Scientist: How can a small helical binder cover a surface where greasy side chains lie among charged ones, without burying a charge or leaving a gap? The target is the replicative helicase inhibitor G39P N-terminal domain-containing protein from Bacillota.

Target sequence: MTRKEIMQLLGIATANFPSLQEKDLKPTAILWEKTLSDVPYQVAENALIKVLSTSKFFPTVAEIREAIVAITEPRKLDAIEAWDLIVQAIRKYGFYREPQAMESLPEDVARMARRFTWRELCHNENPDTLRAQFRMAWETESKREKEMSVLPTDIRELIGTVSNQLVMDRPPLRLVKKVD

Starting binder sequence: SAFAREADEYIAFAVDIFRRYLGDRDAEDERRRGGTEERRRRARRRDERAAEILRRKLEEQLLS

Modelled complex:
């Protein structure tokens, strides 16, 4: 969004709160510009109107961002659907064709499959336990991804930077001697 | 000021989301590797430091 579009949103919000129409909202405009500029205007306007229709208070950025996710959230595969795709990929490609299997899967499914490893998915002795573990991990990751999608793009990138520092600060893994 | 208060509220919201992200990742690691009280304590300290780093970076970005 442009600065003019941010000011237009702010105008809509203040129109609903007469006590704020005389207040200097330049600080709010700066914050909204920093935290909402990655969103198309029409999406942000729809989200704002949603918040205004359900709240007695001036909208916070957090409320607007949550409404944006609620409006724009695409239908996501549920855990059962995602597991079925993995089972189909195992049947079609087998253990020795992991690259082809990963390429056949939606990116979010492939990412989760890699976290379990293809070996474990193909060769597990207790498939019912593996399925339950996968479904739990899928639901947890889906909730986490939804929560992260509330944040602006630049803040998500900053979180990625801090997360990389966290990995670098982990104690070194113990080196395991190679056995010939 | 009013701007600082609004920015601090949003920073707290973002940092809370990050704390939940780290906690969920730690819980997943514990399910895979098993957990000891020492491992949990180390993870909590690491996560608290990471959350503080994010807070300071957001304060620099939004309040400067």
């Amino acid at each position: 969004m442009t600065r003019k579009e941010i000011m237009q949103l702010l105008g809509i919000a203040t129109a609903n709160f007469p006590s704020l129409q005389e207040k200097d909202l330049k600080p709010t405009a700066i914050l909204w510009e920093k935290t909402l500029s990655d969103v198309p205007y029409q999406v942000a306007e729809n989200a704002l109107i949603k918040v205004l229709s359900t709240s007695k208070f001036f909208p916070t950025v957090a409320e607007i961002r949550e409404a944006i996710v609620a409006i724009t959230e695409p239908r996501k595969l549920d855990a059962i659907e995602a597991w079925d795709l993995i089972v189909q990929a195992i049947r079609k490609y087998g253990f020795y064709r992991e690259p082809q299997a990963m390429e056949s899967l939606p990116e979010d499914v492939a990412r989760m499959a890699r976290r379990f490893t293809w070996r474990e998915l193909c060769h597990n002795e207790n498939p019912d336990t593996l399925r339950a573990q996968f479904r739990m991990a899928w639901e947890t990751e889906s909730k986490r991804e939804k929560e992260m999608s509330v944040l602006p793009t630049d803040i998500r990138e900053l979180i990625g930077t801090v997360s990389n520092q966290l990995v670098m600060d982990r104690p070194p893994l113990r080196l395991v001697k190679k056995v010939d | 000021s009013a701007f600082a208060r609004e920015a601090d509220e949003y920073i707290a919201f973002a940092v809370d989301i990050f704390r939940r992200y780290l906690g969920d990742r730690d819980a997943e690691d514990e399910r895979r590797r098993g957990g000891t009280e020492e491992r949990r304590r180390r993870a909590r300290r690491r996560d608290e430091r990471a959350a503080e780093i994010l807070r300071r970076k957001l304060e620099e970005q939004l309040l400067s």

Colleague: The binder has 64 residues and meets that surface with two helices. Every structure and effect here comes from a computer prediction of the interface rather than a measurement.

Scientist: The first trial is L58E. The binder's Leu58, in helix 2, rests against the target's Ile155 and Leu158. What happens?

Colleague: The modelled interface deteriorates sharply, and no reliable pose emerges. A carboxylate probably cannot shed its water to sit against hydrocarbon.

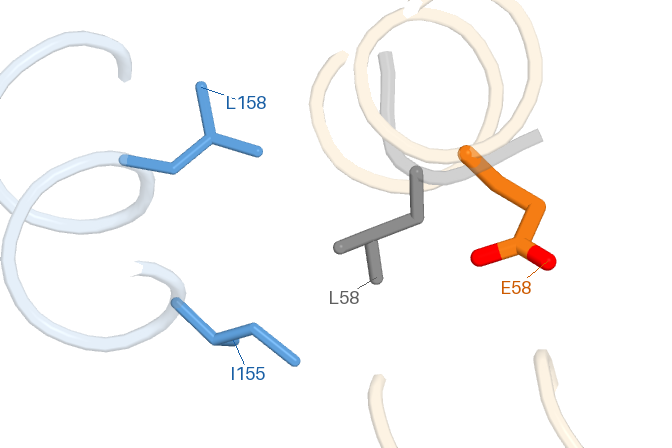
L58E laid onto the earlier pose near Ile155 and Leu158, with the old side chain gray, the new one orange and target residues blue. Each close-up shows one of several predicted models, with close polar atoms joined by dashes; the discussion ignores those that don't recur across predictions.

Scientist: What about F18L? Phe18, in helix 1, covers the target's Ile159 and Val162.

Colleague: It ranks lower. Leu18 only grazes Ile159, and although binder arginines gain contacts elsewhere, leucine seems too small for this patch.

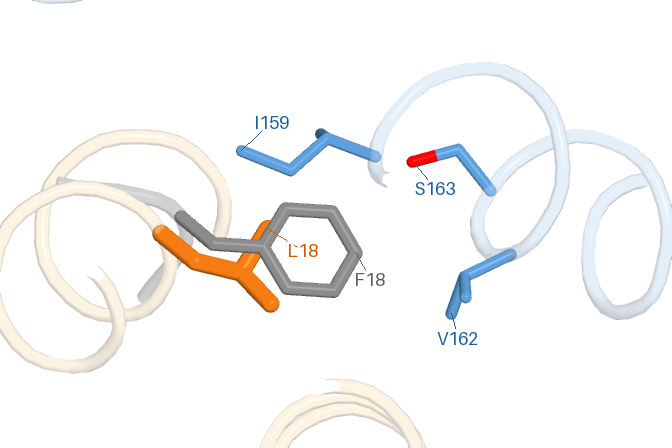
F18L beside the target's Ile159, Val162 and Ser163.

Scientist: And A7S, where Ala7 just brushes the target's Leu31?

Colleague: Predicted binding is unchanged. Serine makes the same faint contact, so a small hydroxyl appears tolerable.

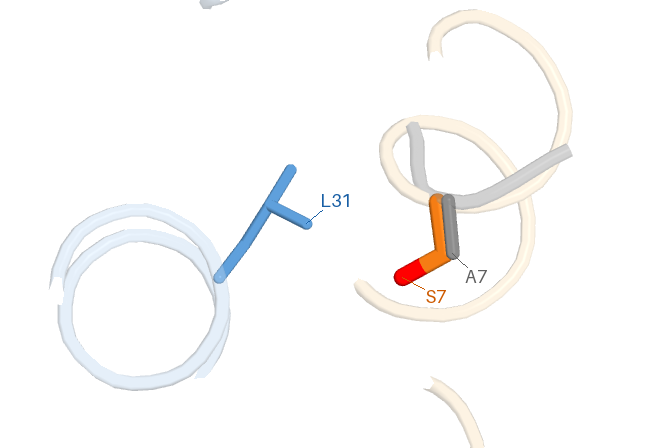
A7S next to the target's Leu31.

Scientist: Next is E6K+R20Y, both in helix 1. Glu6 hydrogen-bonds to the target's Thr28 and lies against Leu31, while Arg20 skims its Glu147.

Colleague: Predicted binding is greatly reduced, with no trustworthy pose. The charge reversal, the new ring or both could be responsible.

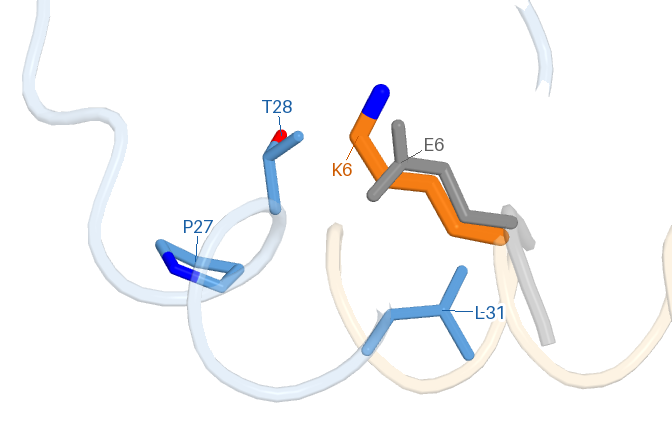
E6K with the target's Pro27, Thr28 and Leu31.

Scientist: How about E6D+R42A? That shortens the same Glu6 and replaces Arg42, which has no lasting target contact in helix 2.

Colleague: The modelled interface improves, making this the best design so far. Asp6 only brushes Thr28 and Leu31, Ala42 stays clear, and the binder's Ile17 gains the target's Glu147. These contacts don't explain the gain, and neither change can be credited alone.

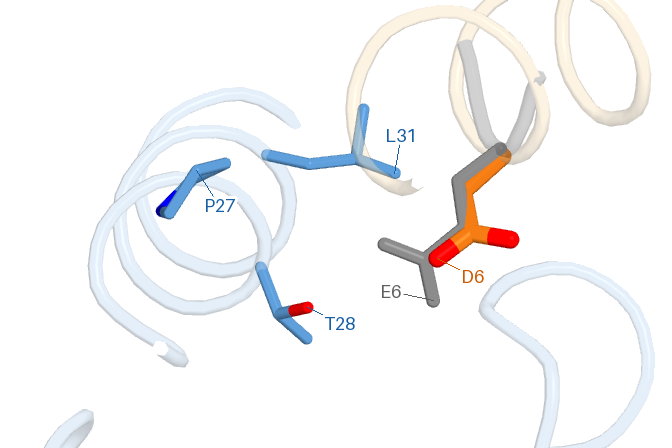
E6D near the target's Pro27, Thr28 and Leu31.

Scientist: Then comes F13N+L22E, in helix 1. Phe13 sits against the target's Ala62, Glu66, Val150 and Leu151, and Leu22 has no steady partner.

Colleague: This ranks far lower. Asn13 holds none of those contacts, and Glu22 hardly reaches the target's Ser163. New salt bridges elsewhere don't compensate. Losing the ring's broad nonpolar surface is the likelier cause, though the changes aren't separated.

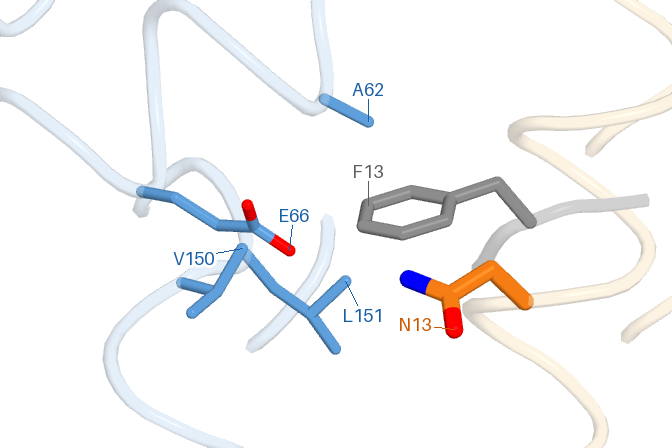
F13N facing the target's Ala62, Glu66, Val150 and Leu151.

Scientist: What does F3L+K57A do? Phe3 meets the target's Pro27, Ile30 and Leu31, and Lys57, in helix 2, lies along its Leu158 and Val162.

Colleague: Predicted binding is reduced. Leu3 keeps only Pro27, and Ala57 only Leu158. Either may matter, since a lysine's carbon chain can cover nonpolar surface too.

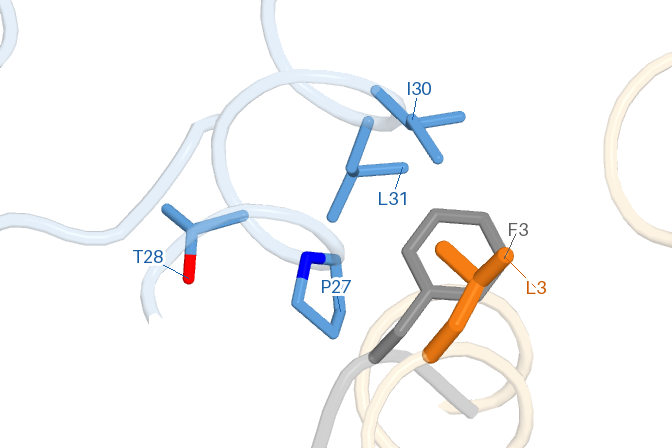
F3L by the target's Pro27, Thr28, Ile30 and Leu31.

Scientist: Now Q61K. Near the end of helix 2, Gln61 hydrogen-bonds to the target's Asp154 and has a backbone hydrogen bond with its Lys34.

Colleague: It ranks higher and becomes the best design so far. Lys61 lies against Asp154 and forms a salt bridge with it. A charged partner likely suits that carboxylate better than a neutral amide.

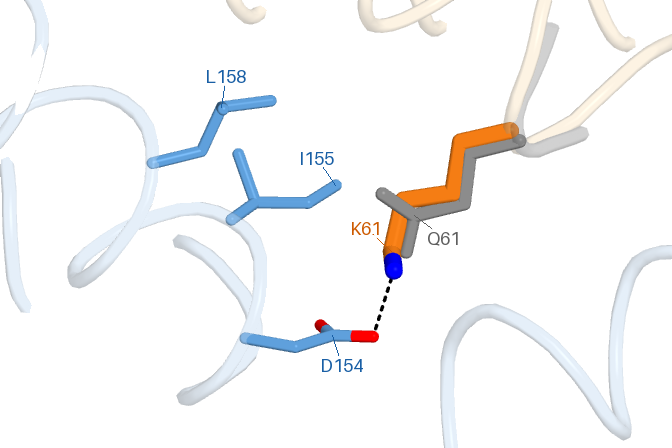
Q61K with the target's Asp154, Ile155 and Leu158.

Scientist: And R32Q? Arg32, in helix 1, lightly touches the target's Arg115 and Phe116.

Colleague: The modelled interface holds steady. Gln32 finds no regular partner, suggesting that those contacts contribute little.

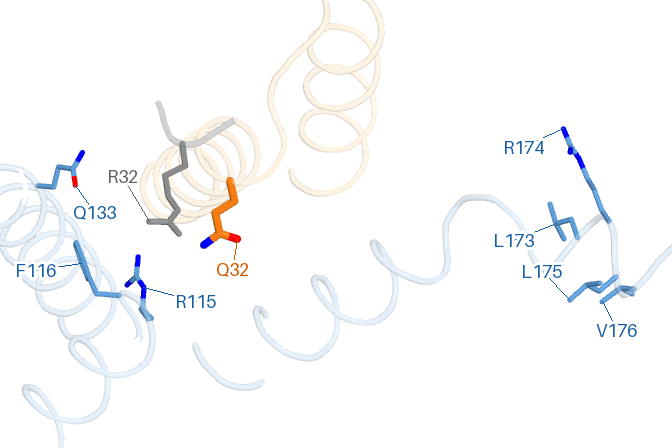
R32Q with the target's Arg115, Phe116, Gln133 and Leu173 through Val176.

Scientist: What if Leu58, against the target's Ile155 and Leu158, is changed by L58F?

Colleague: The modelled interface deteriorates. Phe58 touches only Ile155, and the binder's Lys57 loses the target's Val162, despite gains elsewhere. With glutamate also faring poorly, the position seems to need leucine's shape as well as its nonpolar character.

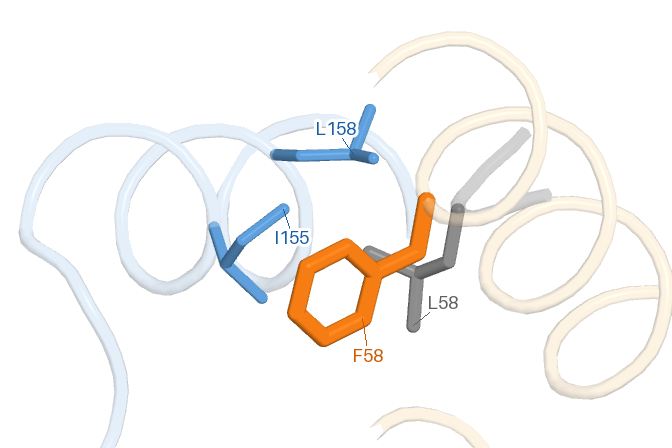
L58F against the target's Ile155 and Leu158.

Scientist: How does R33H fare? Arg33, in helix 1, has no stable target contact.

Colleague: It ranks about the same. His33 has none either, though the pose shifts and the binder's Arg49 pairs with the target's Asp169.

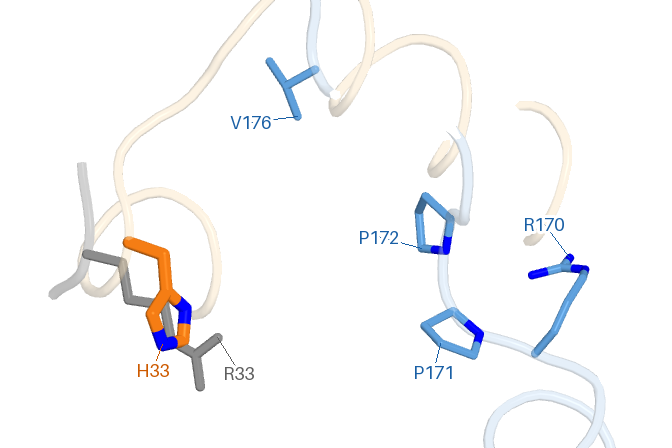
R33H with the target's Arg170, Pro171, Pro172 and Val176.

Scientist: And R33F, replacing that same unpartnered arginine?

Colleague: Predicted binding is again unchanged. Phe33 also stays off the target, and a nonpolar ring presumably offers little without a surface to cover.

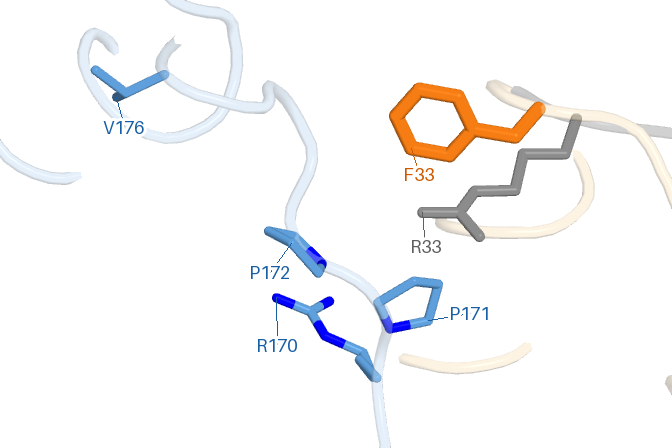
R33F with the target's Arg170, Pro171, Pro172 and Val176.

Scientist: Next is Y10F. In helix 1, Tyr10 nestles among the target's Thr35, Val61, Ala62 and Pro152.

Colleague: Predicted binding is improved, so this is now the best design so far. Phe10 keeps the same neighbors. The binder's Asp6 settles against the target's Leu31 and Thr60 and hydrogen-bonds to the Val61 backbone, while Leu58 loses the target's Leu158. Removing a hydroxyl from this largely nonpolar pocket may let the helix seat better.

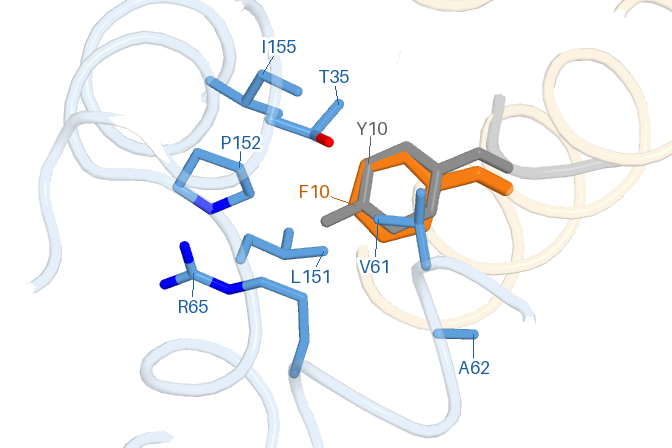
Y10F among the target's Thr35, Val61, Ala62, Arg65, Leu151, Pro152 and Ile155.

Scientist: What about R20G? Arg20 now forms a salt bridge with the target's Glu147 and sits close to its Arg144.

Colleague: The ranking hardly moves. Gly20 merely grazes Arg144. Losing an attraction and a repulsion together may roughly cancel.

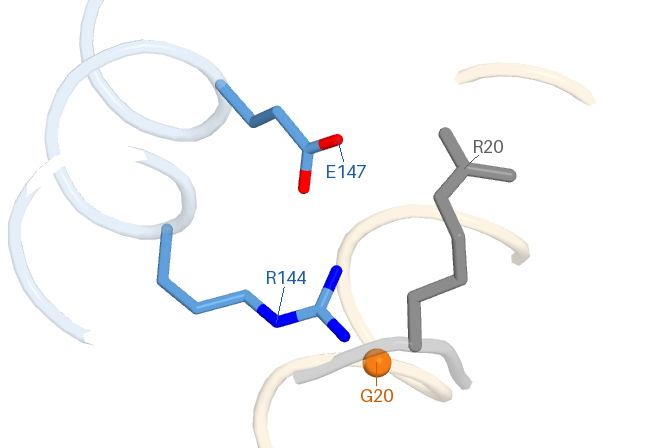
R20G near the target's Arg144 and Glu147.

Scientist: And D6L, given Asp6's contacts with the target's Leu31, Thr60 and Val61 backbone?

Colleague: Predicted binding is essentially unchanged. Leu6 rests on Pro27 and Thr28 instead, and nearby binder residues gain and lose contacts. Nonpolar packing may offset the lost hydrogen bond, so an acid seems optional here.

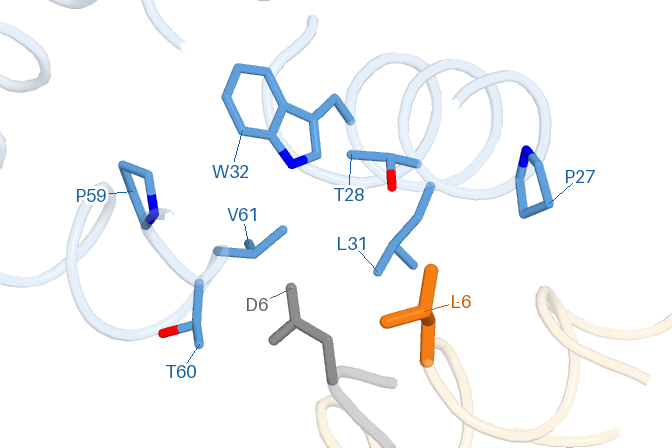
D6L with the target's Pro27, Thr28, Leu31, Trp32, Pro59, Thr60 and Val61.

Scientist: What happens with A14Y? Ala14, in helix 1, is tucked against the target's Leu151.

Colleague: The modelled interface deteriorates severely, and no dependable pose remains. There is probably no room for a ring where a methyl group already reaches the target.

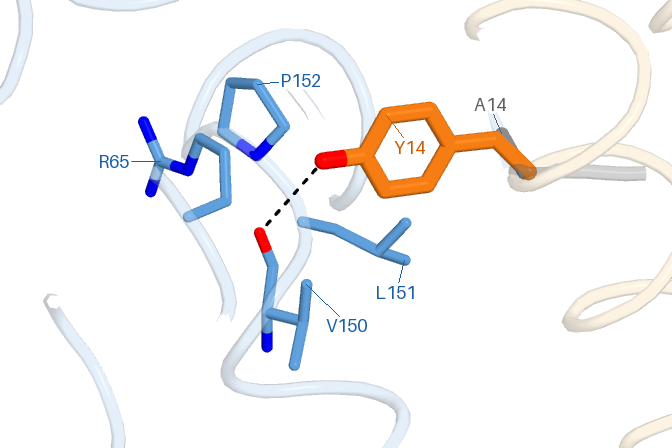
A14Y beside the target's Arg65, Val150, Leu151 and Pro152.

Scientist: Which design is best overall?

Colleague: The one carrying E6D+Y10F+R42A+Q61K. It ranks far higher than the start and has a confidently predicted interface, although real binding is unknown.

Final binder sequence: SAFARDADEFIAFAVDIFRRYLGDRDAEDERRRGGTEERRRAARRRDERAAEILRRKLEEKLLS

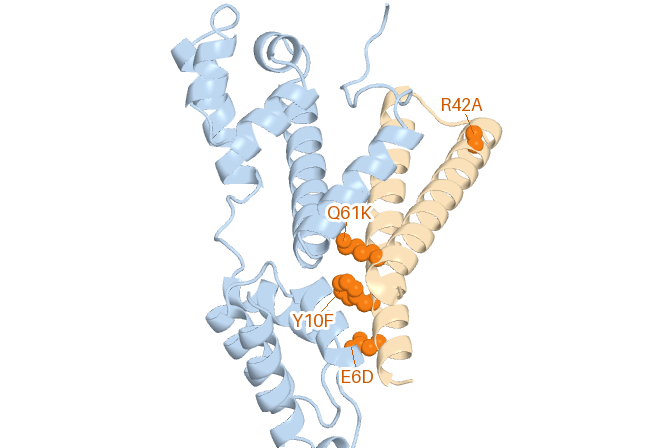
The final complex, with the target pale blue, the binder pale orange and side chains that differ from the start as orange spheres.

Scientist: So what does this target want from a binder?

Colleague: The predictions favor a closely fitted nonpolar face. In helix 1, that means Phe10 in the target's Val61 and Pro152 pocket, small Ala14 against its Leu151, and large Phe18 over its Ile159 and Val162. In helix 2, they favor Leu58 on the target's Ile155 and positive Lys61 beside its Asp154. The binder's Phe3, Phe13 and Lys57 look worth keeping, though each is changed only as part of a pair.

Binder positions 7, 20, 32 and 33 each tolerate a replacement on its own, and position 6 accepts aspartate or leucine. The predictions argue against a hydroxyl on the ring at 10, bulk at 14, a smaller side chain at 18, and an acid or aromatic ring at 58.